The surface covered by the binder ran across a β-sheet and its neighbouring loops on a ubiquitin-like domain-containing protein from Saccharomycetales. It was a long strip of valine, leucine and isoleucine side chains, interspersed with arginines.

Target sequence: MHFNVKTVDGKLFALAANGTDSIRGVKQSITESSHIPVAMQRLVYGGAVLEDTSSVEECEITDGAIVNLVLRLRGGGPAKKRCSFKSCSSTPLRIVGDCSFCDGHFCAKHRLLEEHKCTGLQDCKQQLHERNALKLQQEQTVASKV

Starting minibinder, 79 residues in three helices: SNNRRIIEEDIDEIEEDYYELKEIVKKGLMSPRELMILIIMQLQHIQFLYPLMSKKQKRRALKLRDKLQELFEILERMQ

Here is the predicted structure of the unmutated complex.
């Protein structure tokens, strides 16, 4: 069967599914086409929030149905239990608490690289130092040619 | 029902996210434009779930909607 997913901006896109497919499988298909993580997806149809373990037919989704997709700000699996900084028991910030350098999850006190003593910071500083040294060497070469 | 428990979890998450967004605005950790998009997502989340909410949940949701709208207006003035 085919049904439509309506996004928050009003766009529709069609999905092919079997009645025996799980709602989690439907969310996986949405991820493959939209790059929206499964954890961010909330599907609403027929006066109900659709549970991941339910089948398409159990949710009474019919051919040509419109299923609403609502996005959560909380992506990526179960809630993080606590800040990744050693000996910190605070709750991580959910929107801006993730560090792209070390992949840690940090509270407001440990959000910044220096505040959590980022393990990825040394690698980033080394790469910047190598890049800056090369750039400065190139600039000195150009200046001597004047 | 399953709806009410799931919706209660979502309302709790929206409330926690509101206080985080408020701190992000106060500390200038993200651009006003990006923050306004996140607030719109939260308002849409409330709007879509609202018909499924209990009376008590609707009251909580309307208070959160008002708080989110106020934060959105503050950000508009920063533009």
């Amino acid at each position: 069967m085919h049904f439509n997913v309506k996004t928050v901006d009003g766009k529709l896109f069609a999905l092919a599914a079997n009645g025996t497919d799980s709602i989690r499988g439907v969310k996986q298909s949405i991820t493959e086409s939209s790059h929206i993580p499964v954890a961010m997806q909330r599907l609403v149809y027929g006066g109900a929030v659709l549970e991941d373990t339910s089948s398409v037919e159990e949710c009474e989704i019919t051919d040509g149905a419109i299923v609403n997709l609502v996005l959560r700000l909380r992506g990526g699996g179960p809630a993080k239990k606590r800040c990744s900084f050693k000996s910190c028991s605070s709750t991580p910030l959910r929107i801006v608490g993730d560090c792209s350098f070390c992949d840690g999850h940090f509270c407001a006190k440990h959000r910044l690289l220096e505040e959590h003593k980022c393990t990825g910071l040394q690698d980033c500083k080394q790469q910047l130092h190598e890049r800056n040294a090369l750039k400065l060497q190139q600039e000195q070469t150009v200046a001597s040619k004047v | 029902s399953n709806n009410r428990r799931i919706i209660e979890e979502d309302i709790d998450e929206i409330e926690e996210d509101y206080y985080e967004l408020k701190e992000i605005v106060k500390k200038g950790l993200m651009s006003p434009r990006e923050l306004m998009i996140l607030i719109i997502m939260q308002l849409q989340h409330i709007q879509f779930l609202y018909p499924l909410m209990s009376k008590k949940q609707k009251r909580r949701a309307l208070k959160l909607r008002d708080k989110l709208q106020e934060l959105f207006e503050i950000l508009e003035r920063m533009q």

All structures were predicted, and each change in binding was judged by computation rather than by experiment.

At the start, the binder's first helix ran from target Val49 and Glu51, past Arg42, Arg72 and Arg74, to the target loop spanning Leu93 to Val96. The second helix lay against target Leu73, Val8, Val70 and Gly47. Each variant was made from the parent sequence, meaning the best design up to that point, and compared with it.

Variant 1, N3Q with F48V, ranked far better and became the parent sequence. Early in the first helix, binder Asn3 had hydrogen bonded to the backbone of target Gly47 and Val49; glutamine kept the Val49 bond and packed against that residue too. In the second helix, binder Val48 retained the phenylalanine's contacts with target Asn68 and Val70 and added Val44. A smaller side chain may have let the helix settle onto the sheet, but neither mutation was tested alone.

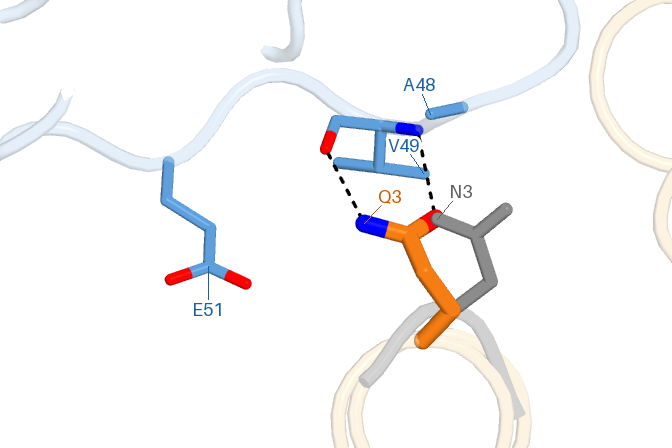
N3Q near target Ala48, Val49 and Glu51, with the old binder laid onto the new pose, the old side chain in gray, the new one in orange and target residues in blue. These views use one predicted model apiece and draw its polar contacts as dashes; only those that persist from model to model count as bonds in the text.

Variant 2 combined Q3I and M30Y and ranked far worse, so it was dropped. Binder Gln3 had bonded to the backbone of target Val49, which an isoleucine side chain cannot do, and Met30, in the loop after the first helix, had only grazed target Val96. The variant could not be placed reliably on the target, leaving the cause uncertain.

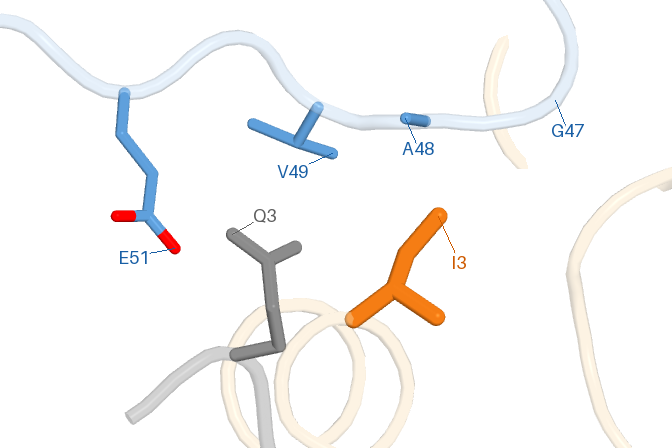
Q3I beside target Gly47, Ala48, Val49 and Glu51.

With K27F and K58R, variant 3 ranked better, and both mutations were kept. Late in the first helix, binder Lys27 had formed a salt bridge with target Glu115 and a hydrogen bond to the Ala108 backbone. Phenylalanine gave these up and lay against target Ala108 and Lys109, while binder Met30 settled onto target Val96. Position 58, in the third helix, made no lasting contact either way, so nonpolar packing at 27 was the likelier source of the gain.

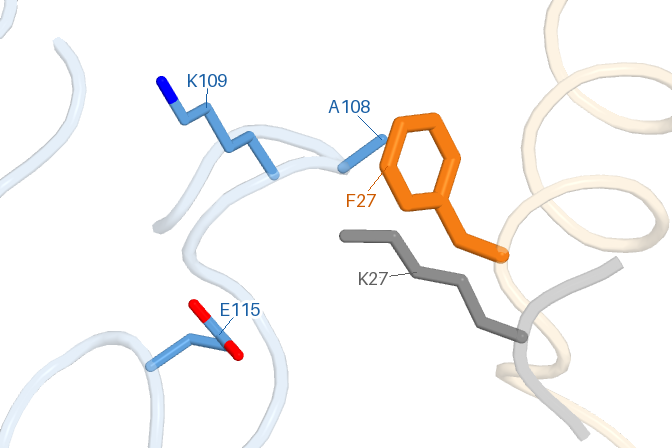
K27F with target Ala108, Lys109 and Glu115.

E20H and F27K made variant 4 rank far worse, and the parent sequence stood. In the first helix, binder Glu20 had packed along target Leu93, Arg94 and Ile95 and hydrogen bonded to the backbone of the last two. Histidine kept only the Ile95 contact, and the restored Lys27 found no steady partner. The binder shifted, pulling its Leu21 off target Ile95 and its Leu29 off target Arg111 and Leu112. A carboxylate is well suited to accepting bonds from backbone amides, so Glu20 may have been fixing the helix against this loop.

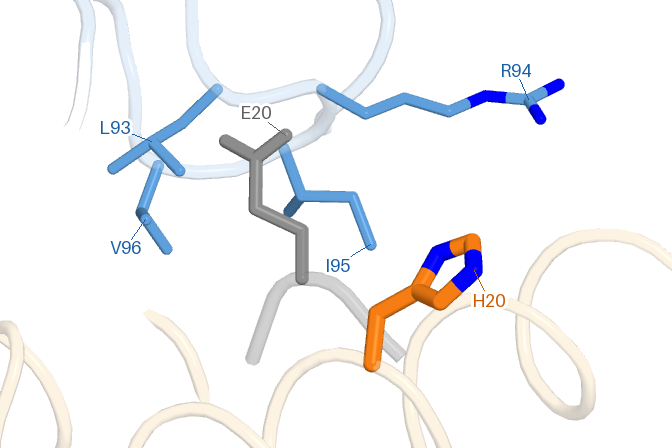
E20H against target Leu93, Arg94, Ile95 and Val96.

Variant 5 carried E16S and L52F, ranked worse and was set aside. Serine reduced the salt bridge between binder Glu16 and target Arg74 to a hydrogen bond. Late in the second helix, Leu52 had covered target Gly47 and Ala48, whereas phenylalanine reached only Gly47. The rigid ring may have fitted this small loop less well, though either mutation could have contributed.

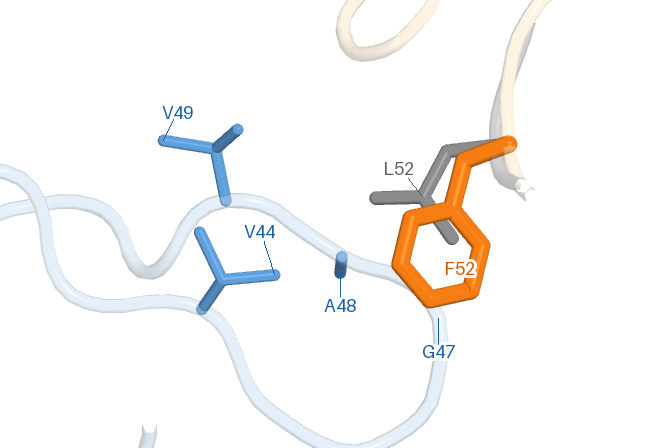
L52F near target Val44, Gly47, Ala48 and Val49.

The pairing of D17Q and L52M in variant 6 ranked worse and was not kept. Binder Asp17, midway along the first helix, had touched target Leu73 and Ile95 and paired with Arg74. Neutral glutamine held only Leu73, and binder Glu16 lost its own bridge to Arg74. Binder Met52 added target Val44 to the leucine's contacts, which made the lost charge pairing the more plausible explanation.

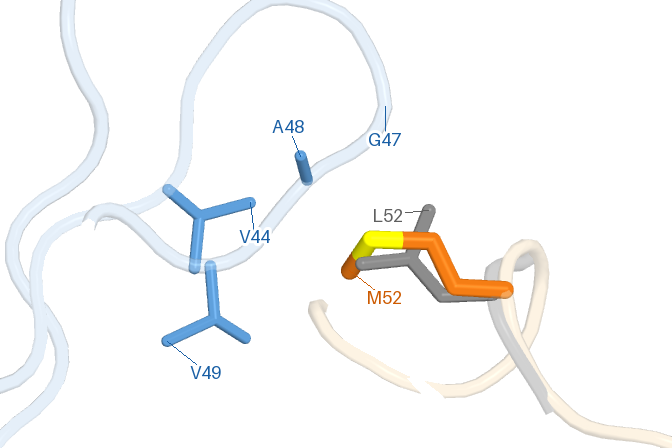
L52M near target Val44, Gly47, Ala48 and Val49.

Variant 7, E16L plus F27L, ranked about level with the parent sequence, which was retained. Binder Leu16 packed against target Arg94 instead of bridging to Arg74, and Leu27 kept target Ala108 but not Lys109. Binder Glu13 and Asp17 left target Arg74 and formed salt bridges with Arg94, while Glu20 gained a bond to the target Val96 backbone. This exchange of partners may have offset the losses.

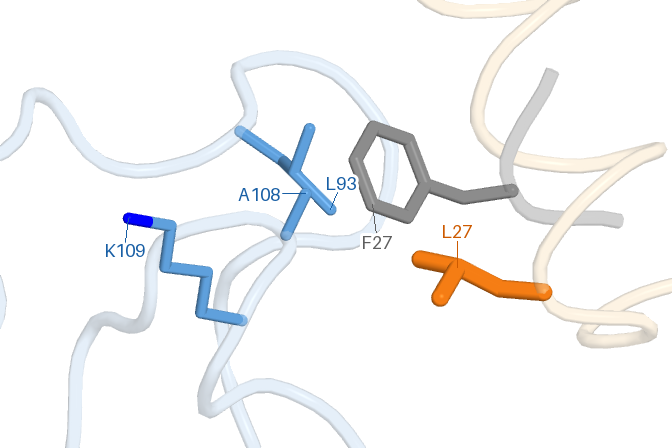
F27L with target Leu93, Ala108 and Lys109.

Variant 8 introduced E20K and L29Y and ranked far worse; both were discarded. Binder Lys20 left the target's Leu93 to Ile95 stretch for Ala108. In the binder loop, Leu29 had touched target Ala108, Arg111 and Leu112, but tyrosine lay on Leu112 and Leu113. The binder moved, its Leu21 losing target Ile95 and its Phe27 losing target Ala108 and Lys109. As in variant 4, a changed pose accompanied the removal of Glu20.

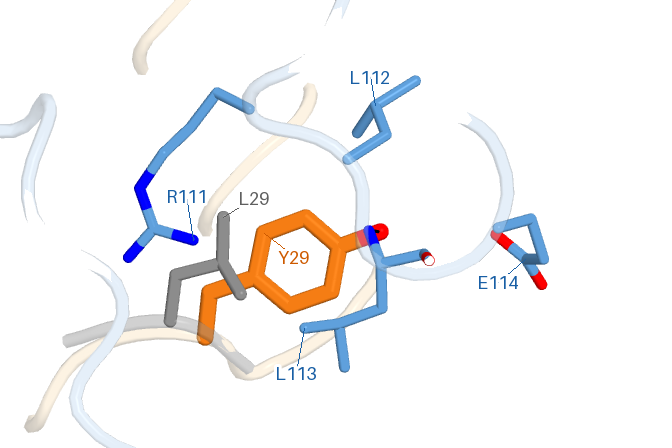
L29Y near target Arg111, Leu112, Leu113 and Glu114, with the old binder superposed on the new pose.

D17E and I40V, in variant 9, ranked worse and went no further. Binder Glu17 still touched target Leu73 and Ile95 but did not bridge to Arg74, despite keeping the charge. Binder Glu16 also lost that arginine, and Glu20 no longer packed against target Ile95. Position 40, in the second helix, had no steady contact before or after, suggesting that one extra methylene at 17 had unsettled its neighbours.

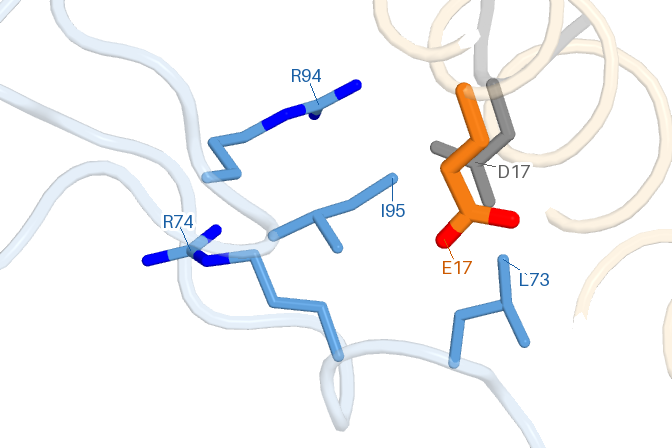
D17E among target Leu73, Arg74, Arg94 and Ile95.

Variant 10 paired I6Y with D17E and ranked worse, leaving the parent sequence unchanged. Binder Ile6 had touched target Val49; tyrosine also reached Arg42 and Glu51, with a backbone hydrogen bond to Arg42. However, binder Glu17 again lacked the bridge to target Arg74, and Glu20 again lost its packing against target Ile95. Two similar results with different companion mutations implied that aspartate's shorter length suited position 17.

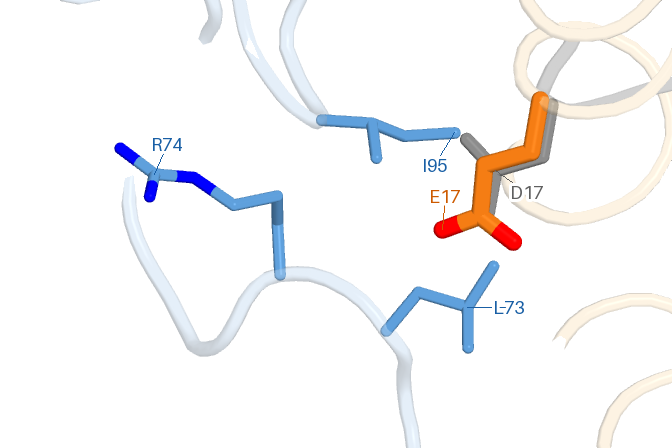
D17E beside target Leu73, Arg74 and Ile95.

Variant 11, bearing D10S and Q44W, ranked better and took over as the parent sequence. In the second helix, binder Gln44 had touched only target Val8. Tryptophan spread over target Lys6, Thr7, Val8 and Val70 and hydrogen bonded to the Leu69 backbone. An indole offers both a broad face and an NH donor, which probably suited these exposed strands. Binder Ser10 replaced a salt bridge to target Arg42 with a hydrogen bond, and binder His45 gained a bond to the same arginine.

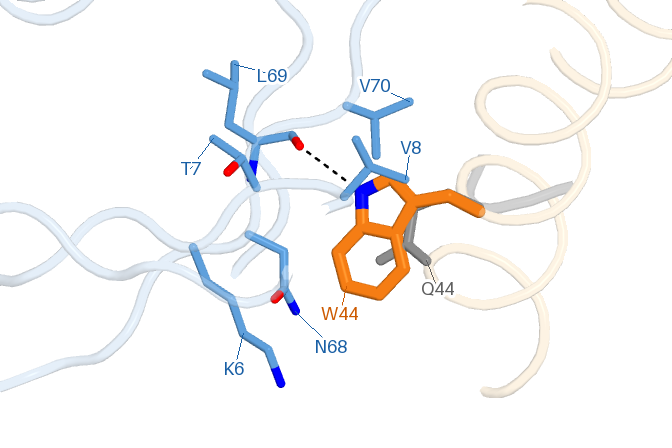
Q44W over target Lys6, Thr7, Val8, Asn68, Leu69 and Val70.

With E20K and L49D, variant 12 ranked far worse and was abandoned. No dependable bound arrangement emerged, so only the old contacts offered clues. Lysine could not accept the target backbone bonds that binder Glu20 had made. Binder Leu49, in the second helix, had lightly brushed target Val44 and Val49, a nonpolar setting likely to disfavor aspartate.

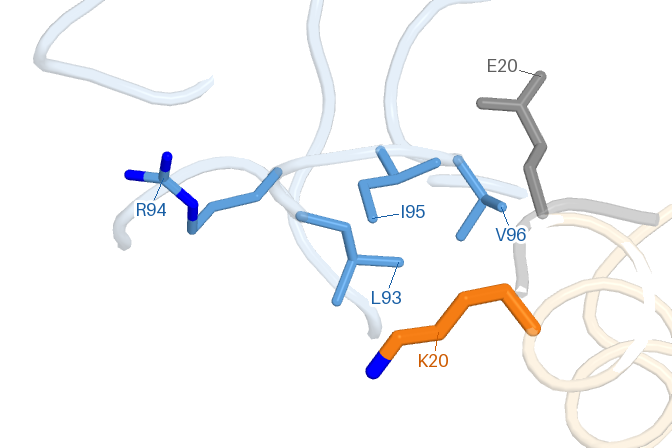
E20K with target Leu93, Arg94, Ile95 and Val96.

Q3E and Q42L left variant 13 ranking far worse, and neither was carried on. Binder Gln3 had touched target Ala48 and bonded to the Val49 backbone, while Gln42, in the second helix, had rested on target Leu73. Each mutation removed an amide able to donate hydrogen bonds, but the new complex was too uncertain for contacts to explain the result.

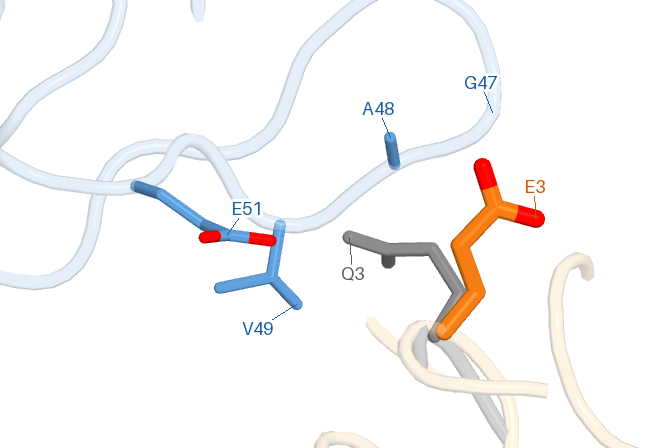
Q3E near target Gly47, Ala48, Val49 and Glu51, with the variant laid onto the earlier design's pose.

Variant 14 contained L21K and L29Y, ranked far worse and was dropped. Binder Leu21 had sat against target Leu73 and Ile95, and Leu29 against target Ala108, Arg111 and Leu112. The prediction gave no trustworthy placement. Burying lysine between nonpolar side chains was probably costly, although L29Y had now appeared in two large declines and may have shared the blame.

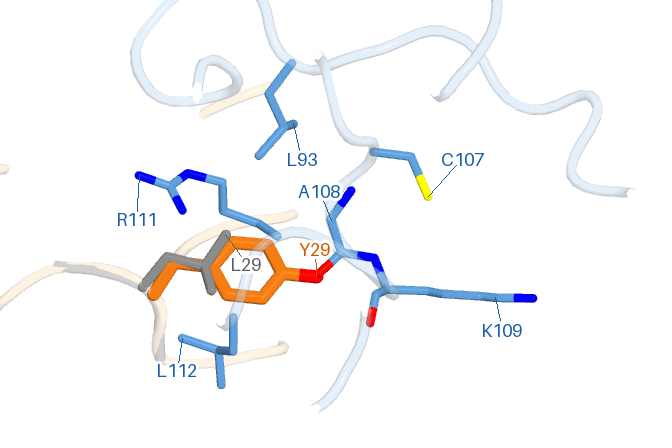
L29Y near target Leu93, Cys107, Ala108, Lys109, Arg111 and Leu112, with the variant superposed on the earlier design's pose.

Variant 15, E16Q with I24F, ranked worse, so the parent sequence stayed. Binder position 16 only skimmed target Arg94 with either side chain. In the first helix, Phe24 touched target Ile95 and Val96 just as isoleucine had, but binder Leu21, Phe27 and Leu29 lost target Ile95, Lys109 and Ala108, respectively. The larger ring may have propped its neighbours away from the surface.

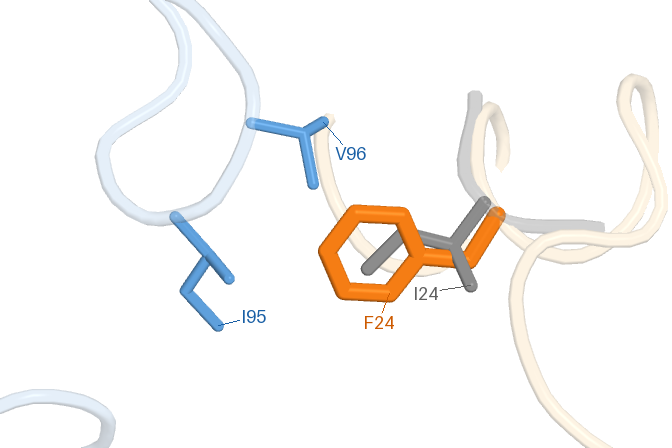
I24F against target Ile95 and Val96, with the old binder laid onto the new pose.

F27N and W44Q together ranked worse in variant 16 and were not adopted. Binder Asn27 kept target Ala108 but lost Lys109. Binder Gln44 packed against target Val8 and bonded to its backbone, giving up the rest of the tryptophan's footprint. This agreed with variants 3 and 11 on the apparent value of broad packing, without separating the two sites.

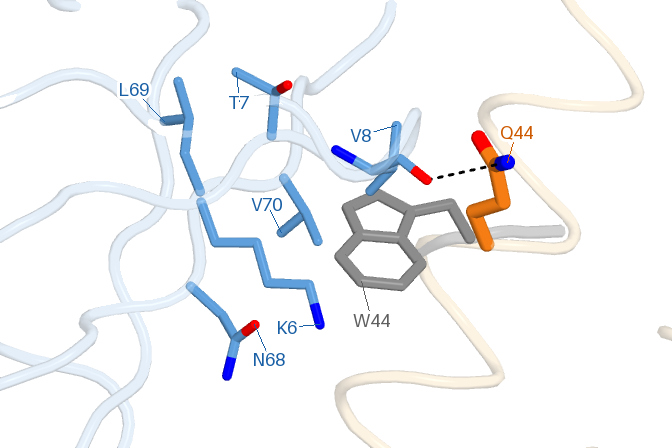
W44Q over target Lys6, Thr7, Val8, Asn68, Leu69 and Val70.

Variant 17 brought in E20F and L52Q and ranked far worse; it too was discarded. Binder Phe20 touched only target Val96, without the glutamate's backbone bonds. The pose changed, with binder Leu21 losing target Ile95 and Ile24 losing both Ile95 and Val96. Binder Gln52 kept target Gly47 and bonded to the Gly46 backbone but lost Ala48. Every replacement of Glu20 had come with a large decline, though always alongside another mutation.

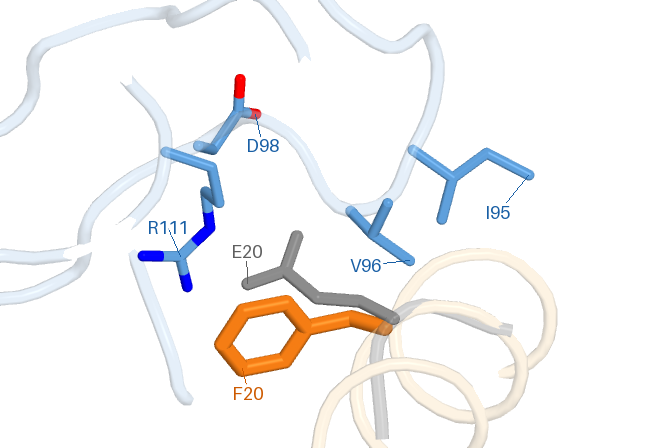
E20F near target Ile95, Val96, Asp98 and Arg111, with the old binder superposed on the new pose.

With I40R and L49Y, variant 18 ranked better, and both mutations were kept. Binder Tyr49 packed against target Val44 and Val49, which leucine had scarcely reached. Binder Arg40 made only glancing contact with target Val8 and Asp9, much as isoleucine had with Val8. Binder Ser10 and His45 lost their hydrogen bonds to target Arg42, so fuller coverage of the two valines seemed the likeliest reason for the gain.

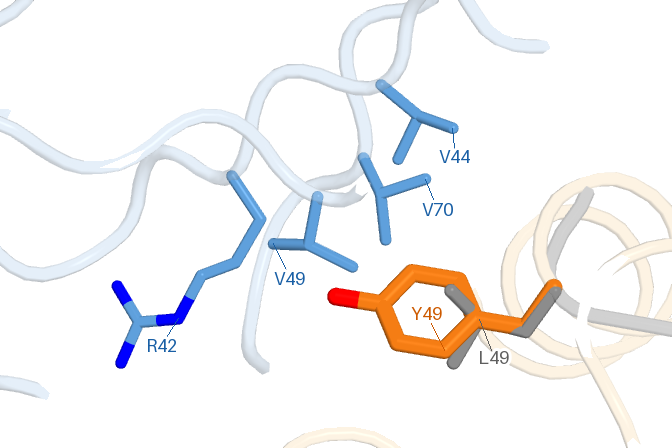
L49Y among target Arg42, Val44, Val49 and Val70.

Variant 18 was the best design overall. It carried N3Q, D10S, K27F, I40R, Q44W, F48V, L49Y and K58R, ranked far better than the starting design, and had a confidently predicted interface.

Final sequence: SNQRRIIEESIDEIEEDYYELKEIVKFGLMSPRELMILIRMQLWHIQVYYPLMSKKQRRRALKLRDKLQELFEILERMQ

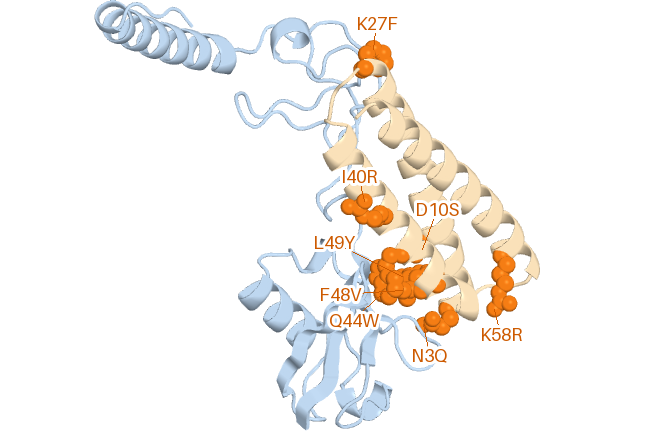
The final complex, with the target in pale blue, the binder in pale orange and side chains that differ from the start as orange spheres.

Along the binder's first helix, the predictions favored closely fitted polar groups: glutamate at 20 for the backbone of target Arg94 and Ile95, aspartate at 17 beside target Arg74, and glutamine at 3 for the target Val49 backbone. Nearby they favored nonpolar packing, with binder Leu21 and Ile24 on the patch formed by target Leu73, Ile95 and Val96, and Phe27 and Leu29 on the target loop from Ala108 to Leu112. On the second helix, they favored tryptophan at 44 across the target strands, a small valine at 48, tyrosine at 49 over the target valines and leucine at 52 against target Gly47 and Ala48.

Because mutations came in pairs, each preference remained an inference. Leucines were tolerated at binder positions 16 and 27, and a salt bridge to target Arg42 appeared dispensable. The predictions argued against replacing binder Glu20, lengthening or neutralizing Asp17, putting isoleucine or glutamate at 3, introducing aromatic rings at 24, 29 or 52, and placing a charge at 21 or 49, where the binder faced nonpolar target side chains.